# Reading a minibinder's interface with a WYL domain-containing protein

The target, a WYL domain-containing protein from Bacillota, has this sequence: MLRVSNQKDNNDDIKIKRLYADDVGICGKVIIIQNAMNKNVNVKIRYNSKQEILNKEIPPVKIVKFIDKNLFYLISIENGELAYYRINRIIDIKLTKTKSIVSDEDLKLLDIFDYGYHICNRH

The starting design is a 79-residue minibinder: LSFMKQVKEMAKQLSPSDRVVMNLMLKELFKAMAKVFAAAAAEEGGGYDPAELKEDMRQMMKDFLKELKDFMERVKANQ

Predicted complex (target, then binder):
Amino acid sequence: MLRVSNQKDNNDDIKIKRLYADDVGICGKVIIIQNAMNKNVNVKIRYNSKQEILNKEIPPVKIVKFIDKNLFYLISIENGELAYYRINRIIDIKLTKTKSIVSDEDLKLLDIFDYGYHICNRH
Amino acid sequence: LSFMKQVKEMAKQLSPSDRVVMNLMLKELFKAMAKVFAAAAAEEGGGYDPAELKEDMRQMMKDFLKELKDFMERVKANQ
């Protein structure tokens, strides 16, 4: 599972090398996220969005994988709303000692991912 | 006050039978939000803008709160 390559889109050796490095980096990032969730602590991320590079401290609440797409998302709940981070766009991630604080009410938003089985209709 | 806390506060004003209706409305919202997330994740090239997805989800939640308020007013009017 964790040795998944993202894609091969052209003949550029530099792009191919970057894609393979991203796959290795994804495995390490998933391990850090899993540790943070097990310890119920925030992570600090540097994230490459389309618009800018974001520096955020967030509570990790779930990892979502689309099997057919090899897409991994880190799910967070921030200010009572879901936040979505594609793991291959996370530049850096590290554990913090800050306890994750997400209310039981807000955690019900994760029920959306119970319907993910039906959303794709590909399981 | 977060979306789920607002829903919880509004639910306190409803009878148990009306809460069943509200929970069905919420389930339909979650199904719709799940479809939006899946469509965004399925885009070729993986270039979907997380900010656009977040705004779409926020709008769906705002619309739901309006629908729930309208439902509560109709229930009150029938008493």
């Amino acid at each position: 599972m964790l040795r998944v390559s993202n894609q091969k889109d052209n003949n550029d050796d530099i792009k191919i090398k970057r894609l393979y490095a991203d796959d290795v980096g994804i495995c390490g990032k998933v391990i850090i996220i899993q540790n943070a969730m097990n310890k119920n602590v925030n992570v600090k991320i540097r994230y490459n969005s389309k618009q800018e590079i974001l520096n955020k401290e967030i509570p990790p609440v779930k990892i979502v994988k689309f099997i057919d797409k090899n897409l991994f998302y880190l799910i967070s709940i921030e200010n009572g709303e879901l936040a979505y981070y594609r793991i291959n766009r996370i530049i850096d991630i590290k554990l913090t000692k800050t306890k994750s604080i997400v209310s039981d009410e807000d955690l019900k938003l994760l029920d959306i991912f119970d319907y993910g089985y039906h959303i794709c209709n590909r399981h | 006050l977060s979306f789920m806390k607002q829903v919880k506060e509004m639910a306190k004003q409803l009878s148990p039978s009306d809460r069943v209706v509200m929970n069905l409305m919420l389930k339909e919202l979650f199904k719709a939000m799940a479809k939006v997330f899946a469509a965004a994740a399925a885009e070729e090239g993986g270039g979907y803008d997380p900010a656009e997805l977040k705004e779409d989800m926020r709008q769906m939640m705002k619309d739901f709160l309006k629908e729930l308020k309208d439902f509560m007013e109709r229930v009150k009017a029938n008493q």

The binder's first two helices meet a helical stretch of the target that includes E105, K108, L109, I112 and Y115. Its second helix also reaches the target's aromatic F66, Y73 and Y84, and its third lies by target Y84 and E81.

All structures and binding outcomes here are computed predictions, with no measured affinities behind them. Each trial alters the baseline, meaning the best binder so far.

## 1. K5Q

Binder K5, in the first helix, only grazes target S103, E105 and D106. Does its charge matter?

K5Q is predicted to leave binding about the same, and the baseline stays. Glutamine just brushes target S103, and the lysine was probably too peripheral to contribute much.

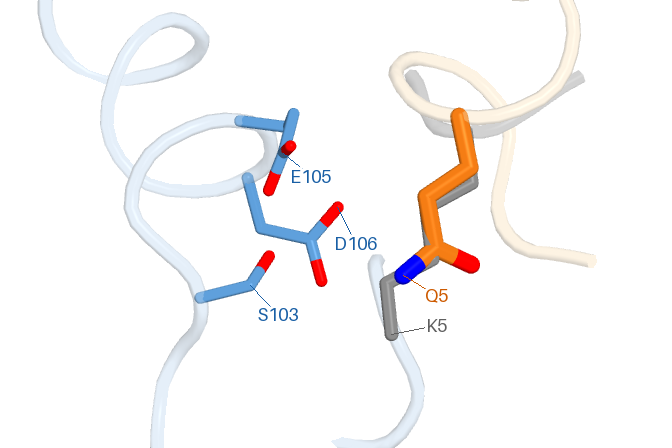
K5Q near target S103, E105 and D106, with the old side chain in gray, the new one in orange and target residues in blue. Throughout, dashed lines are the polar contacts of just the one model drawn; the text goes by what most predictions agree on, which may be fewer bonds.

## 2. M4V

Next door, binder M4 rests against target E105, D106, K108 and L109. What happens with valine here?

M4V is predicted to diminish binding sharply and is dropped. No reliable pose emerges, so there are no new contacts to read. Short, branched valine plausibly lacks methionine's flexible reach.

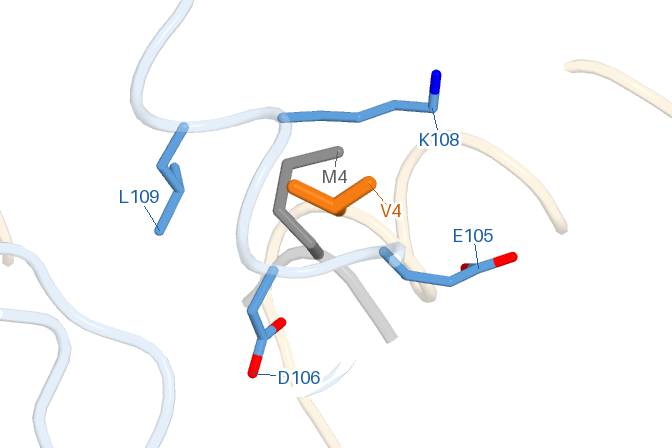
M4V with target E105, D106, K108 and L109.

## 3. A34V

Binder A34, in the second helix, lies against target Y115. How does a somewhat larger hydrophobic side chain fare?

Predicted binding hardly moves, so A34V is not kept. Valine touches target I112 as well as Y115. There seems to be room for it, but little reward for filling that room.

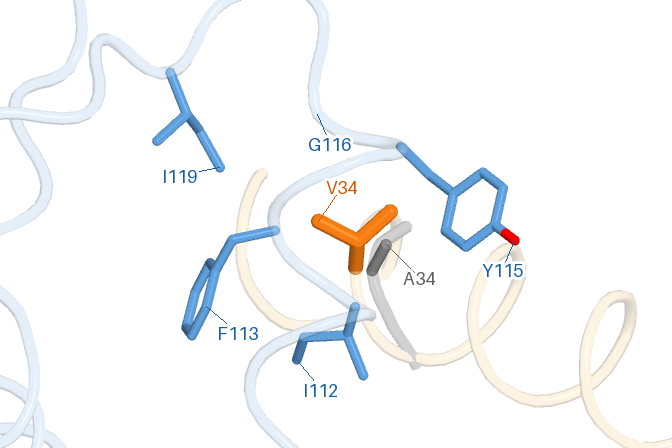
A34V among target I112, F113, Y115, G116 and I119.

## 4. A34V and A38T

This trial pairs A34V with a substitution one turn along, where binder A38 touches target I119. What do the two do together?

The pair is predicted to make no real difference, and the baseline stands. V34 again meets target I112 and Y115, while T38 contacts target F66 and H118 in place of I119. Threonine appears to trade one contact for others of similar worth.

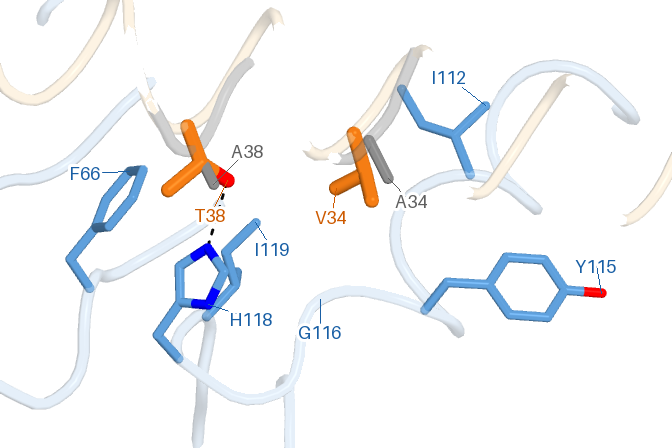
A34V and A38T with target F66, I112, Y115, H118 and I119.

## 5. F30T

Binder F30, in the second helix, spreads across target K108, L109, D111, I112 and Y115. Can threonine do the same job?

A large loss of binding is predicted, and F30T is discarded. Threonine retains target D111, I112 and Y115 but misses K108 and L109. The phenyl ring probably fits against the leucine and the lysine's carbon chain in a way this small polar group cannot.

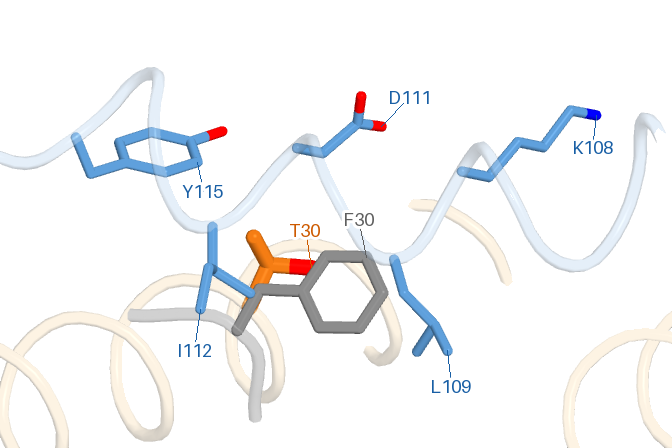
F30T with target K108, L109, D111, I112 and Y115.

## 6. K8E and R58Y

Binder K8 forms a salt bridge with target E105, and binder R58, in the third helix, forms one with target E81. What follows when both are replaced?

Together they are predicted to diminish binding, so neither stays. E8 pairs with target K108 instead, Y58 hardly reaches target E81, and binder K54 takes up a bridge to E81. The new pairings seem not to repay the old, though the cost cannot be assigned to either substitution.

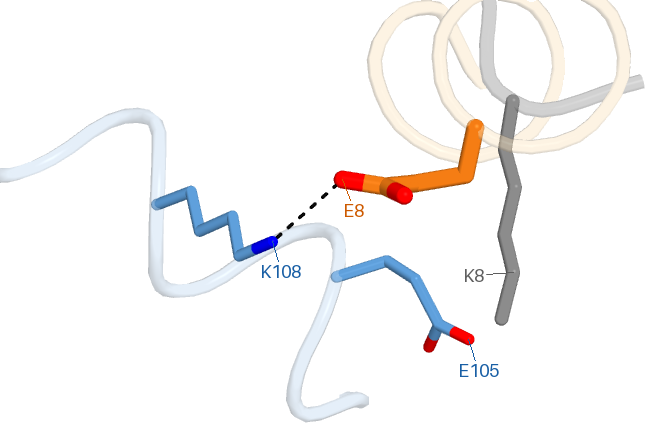
K8E with target E105 and K108.

## 7. F37N

Binder F37, in the second helix, sits among target F66, Y73, Y84 and F113. How does asparagine suit these neighbors?

F37N is predicted to diminish binding severely and is rejected. The complex has no trustworthy pose. A small amide probably leaves this aromatic cluster unfilled, and may give up water without finding hydrogen-bond partners.

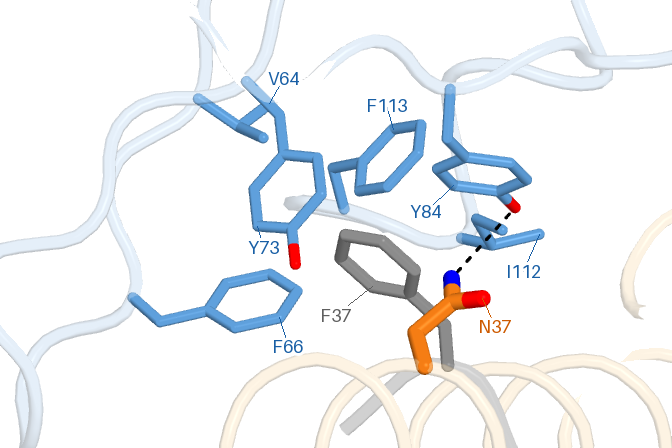
F37N among target V64, F66, Y73, Y84 and F113.

## 8. A38K and P50E

Binder A38 touches target I119, while binder P50, early in the third helix, has no consistent partner. What comes of placing charges at both?

The pair is predicted to boost binding and becomes the baseline. K38 lies against target Y117, with a backbone hydrogen bond. E50 forms salt bridges with target R86 and R89, hydrogen-bonds to Y47 and rests on Y84. Binder F37 adds target V64 and Y117, and binder M57 reaches target Y84. An acid beside arginines is an appealing explanation, but neither substitution is tested alone.

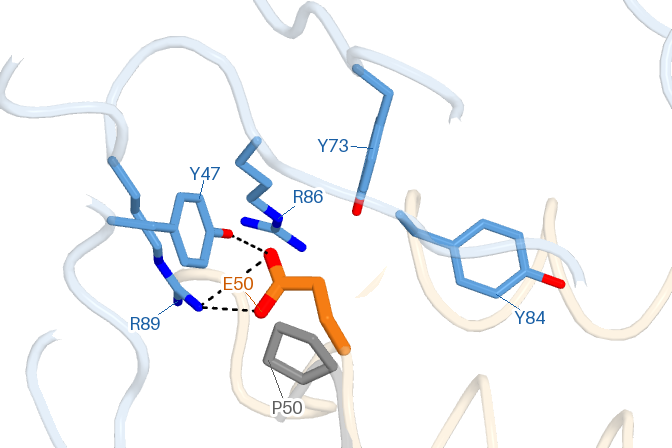
P50E with target Y47, Y73, Y84, R86 and R89.

## 9. R58K

Binder R58 still pairs with target E81. Is lysine equivalent?

R58K is predicted to diminish binding, so arginine stays. Lysine keeps the bridge, but binder F30, F37 and A42 lose contacts with target K108, Y117 and K69, respectively. Charge alone seems insufficient, and arginine's longer reach and broad tip may help seat the binder.

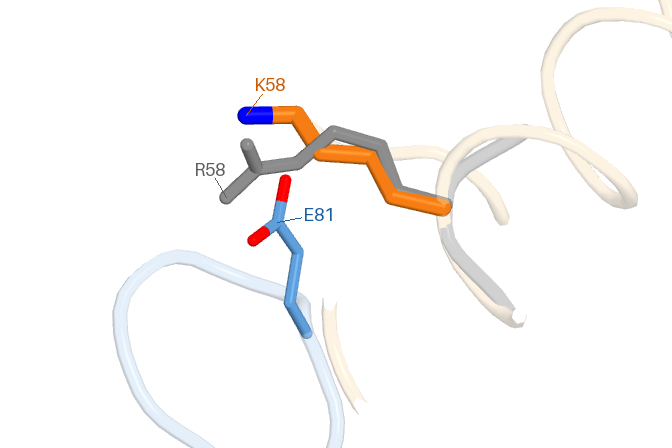
R58K beside target E81.

## 10. E50D

Binder E50 engages target Y47, Y84, R86 and R89. What does shortening the acid do?

E50D leaves predicted binding essentially unchanged, and glutamate remains. Aspartate keeps the hydrogen bond to target Y47 and the bridge to R89, while giving up R86 and Y84. Those last contacts may be dispensable for this residue.

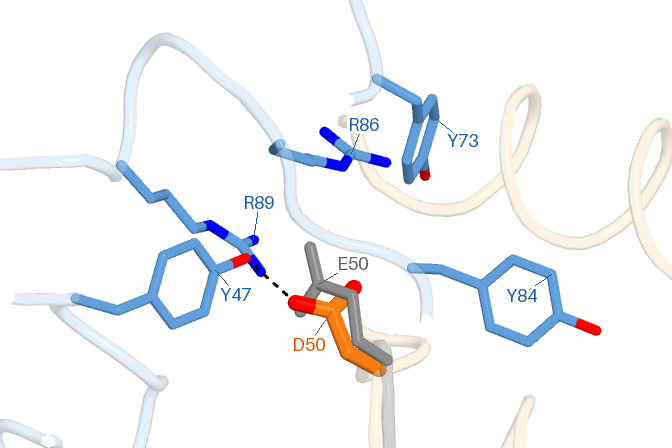
E50D with target Y47, Y73, Y84, R86 and R89.

## 11. A51E

Binder A51, in the third helix, makes no lasting contact with the target. Does glutamate here change anything?

A51E is predicted to boost binding and joins the baseline. E51 has no steady partner either. Elsewhere, binder A40 gains a backbone hydrogen bond to target R86 and binder E44 bridges to target K69, while binder S2 and F37 lose target G80 and Y117. Direct contact does not explain the gain, which may reflect long-range attraction or a shift in pose.

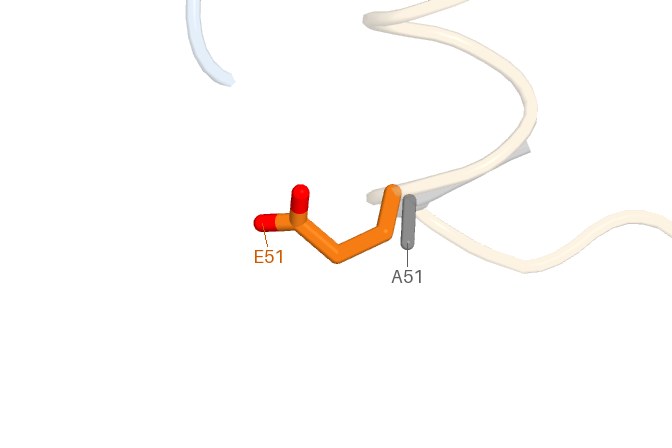
A51E, with no target residue close enough to be drawn.

## 12. A41L

Binder A41, late in the second helix, lies against target F66 and Y73. How does leucine fare against these rings?

Predicted binding falls steeply, and A41L is set aside. Leucine keeps both partners, adds target Y84 and makes a backbone hydrogen bond to Y73. However, binder F37 loses target F66 and Y73, and the bond from binder A40 to target R86 disappears. The extra bulk probably pushes F37 out of place.

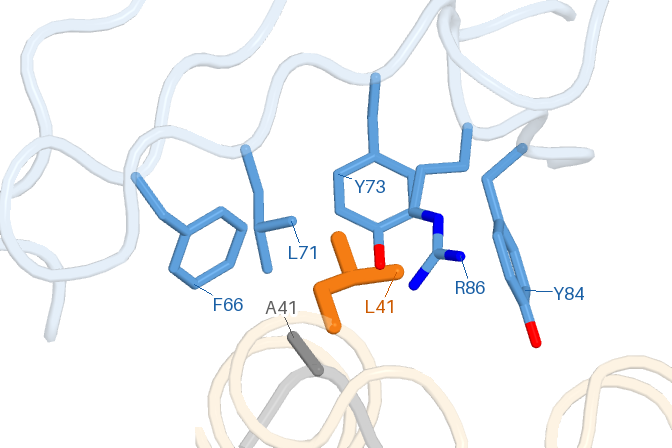
A41L with target F66, L71, Y73, Y84 and R86.

## 13. F30Y

Binder F30 now contacts target K108, L109, D111 and I112. What difference does a hydroxyl on the ring make?

F30Y is predicted to diminish binding greatly, so phenylalanine stays. Tyrosine touches target D111, I112 and Y115 but, like threonine, loses K108 and L109. Binder E44 also loses its bridge to target K69. The fit appears to demand a particular nonpolar shape, beyond simply an aromatic ring.

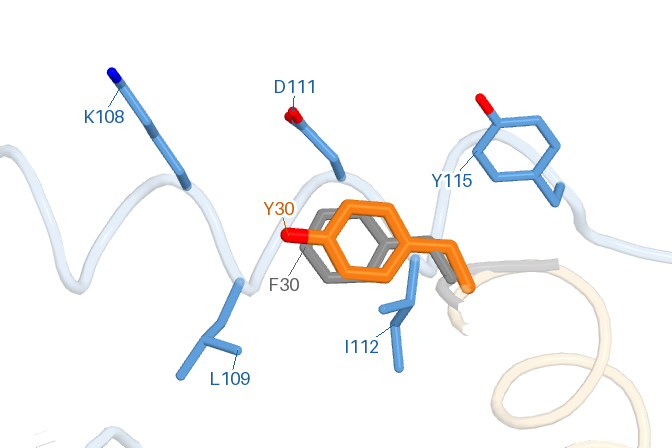
F30Y with target K108, L109, D111, I112 and Y115.

## 14. A42R

Binder A42, at the end of the second helix, hydrogen-bonds to target K69 through the backbone. What does arginine bring?

The prediction shows little change in binding, and A42R is not adopted. Arginine only skims target K69, while binder G46 and D49 gain hydrogen bonds to target K50 and Q51. These shifts may roughly cancel.

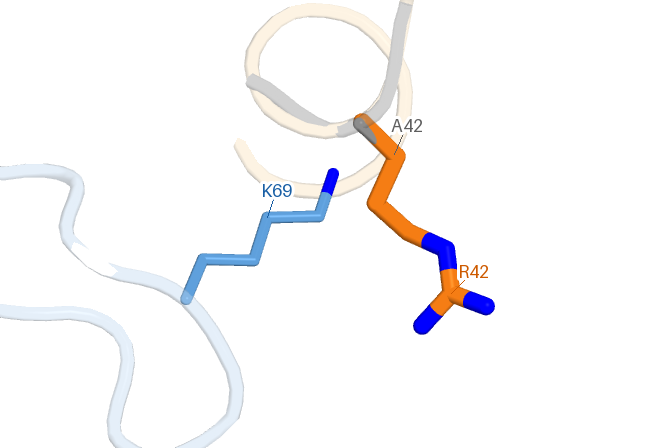
A42R beside target K69.

## 15. A34F and R58S

Binder A34 now just brushes target I112, and binder R58 bridges to target E81. What if the first grows and the second shrinks?

The combination is predicted to diminish binding and is dropped. F34 meets target Y115 and G116, S58 hydrogen-bonds to target E81, and binder K54 comes near the like-charged target K56. Losing arginine fits the earlier results at 58, but F34 may share the cost.

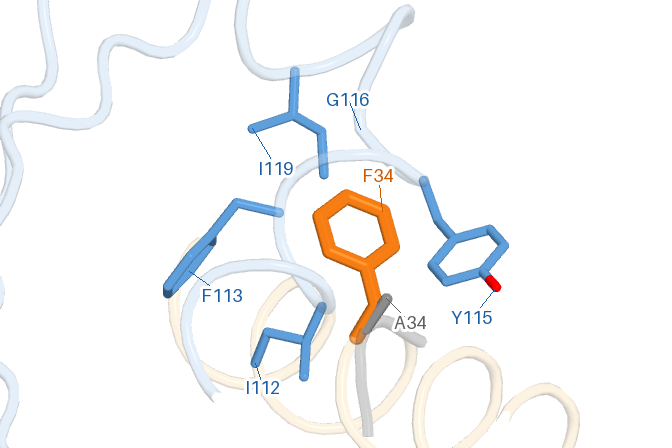
A34F among target I112, F113, Y115, G116 and I119.

## 16. F3Y and L53Y

Binder F3, in the first helix, grazes target G80 and L109, while binder L53, in the third, rests on target Y84. How do tyrosines suit these places?

Predicted binding diminishes, and the baseline holds. Y3 scarcely touches target E81, while Y53 keeps target Y84 and hydrogen-bonds to the backbone of L82. Among other shifts, binder F37 loses target Y73, and the links from binder A40 and E44 to target R86 and K69 vanish. That rearrangement may outweigh the new bond, though neither substitution is isolated.

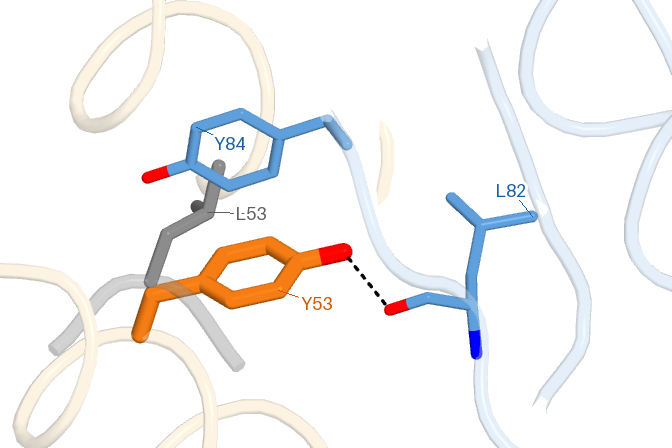
L53Y with target L82 and Y84.

## 17. G46D

Binder G46, in the loop between the second and third helices, lightly touches target K50. What happens when aspartate replaces this flexible residue?

G46D is predicted to boost binding and is carried forward. D46 makes a backbone hydrogen bond to target R89, binder A41 and E43 gain backbone bonds to target Y73 and R86, and binder A42 settles on target F66. Links from binder A40, E44 and G47 are lost. Aspartate may favor a better-fitting loop shape beside this basic surface.

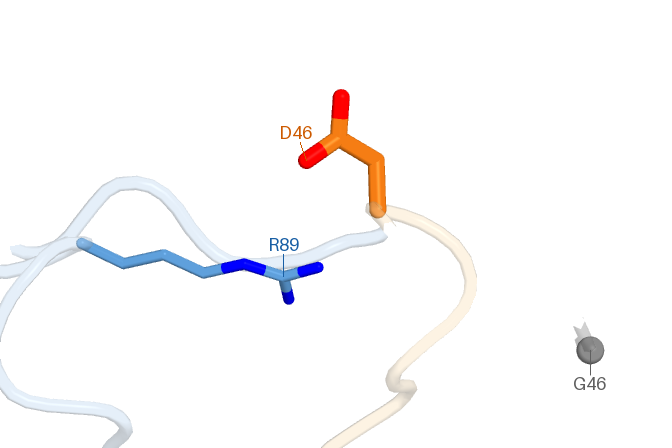
G46D beside target R89, with the old binder laid onto the new pose.

## 18. R58L

Binder R58 continues to bridge to target E81. Can a hydrophobic side chain serve instead?

R58L is predicted to diminish binding and is not retained. Leucine touches target E81 but cannot pair with its charge, and binder D46 loses its bond to target R89. As with lysine, the effects spread, suggesting that arginine helps position the binder.

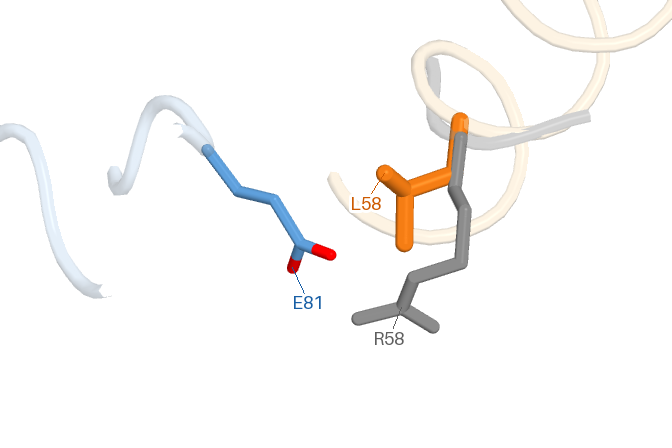
R58L beside target E81.

## 19. F30W and E43P

Binder F30 contacts target K108, L109, D111 and I112, and binder E43, in the loop, has a backbone hydrogen bond to target R86. What do a larger ring and a proline do together?

They are predicted to diminish binding, and both are dropped. W30 gains target Y115 but loses K108, as every replacement at 30 has. P43 merely grazes target K69, and nearby backbone bonds switch partners. Either an altered ring fit or a constrained loop could be responsible.

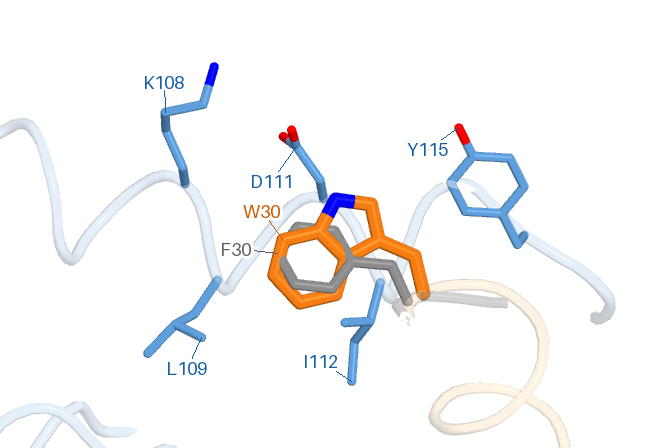
F30W with target K108, L109, D111, I112 and Y115.

## The resulting design

The best design carries A38K, G46D, P50E and A51E: LSFMKQVKEMAKQLSPSDRVVMNLMLKELFKAMAKVFKAAAAEEGDGYDEEELKEDMRQMMKDFLKELKDFMERVKANQ

It is predicted to bind far better than the start, and its interface is modelled with confidence.

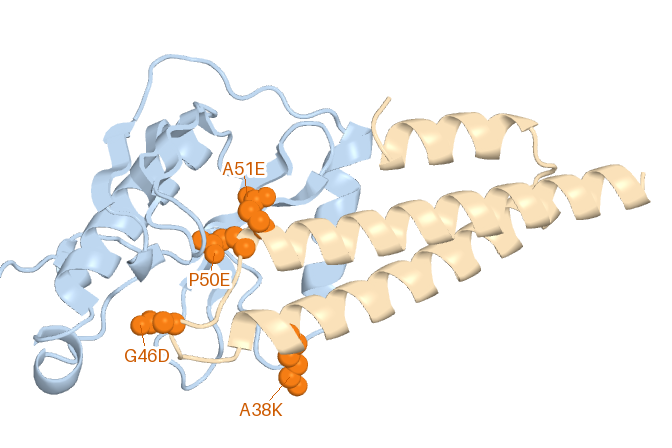
The final complex, with the target in pale blue, the binder in pale orange and side chains that differ from the start as orange spheres.

## What this target wants from a binder

The predictions favor well-fitted hydrophobic anchors: binder M4 and F30 against the target helix around K108 and L109, and binder F37 among target V64, F66, Y73, Y84 and F113. Position 41 does best small, probably to leave F37 room. At 58, arginine facing target E81 is preferred even to lysine. Binder K8 against target E105 and binder L53 against target Y84 are reasonable to keep, though each is changed only in a pair.

The predictions also favor acids in and just after the binder's second loop, near target R86 and R89: aspartate at 46, glutamate at 51, and either acid at 50, whose benefit is seen only together with K38. Positions 5 and 42 tolerate the substitutions tried, as does 34 with valine.

The predictions argue against shrinking the anchors, adding a hydroxyl at 30, crowding 41 or replacing R58. An added contact is worth having only if the surrounding interface stays well seated.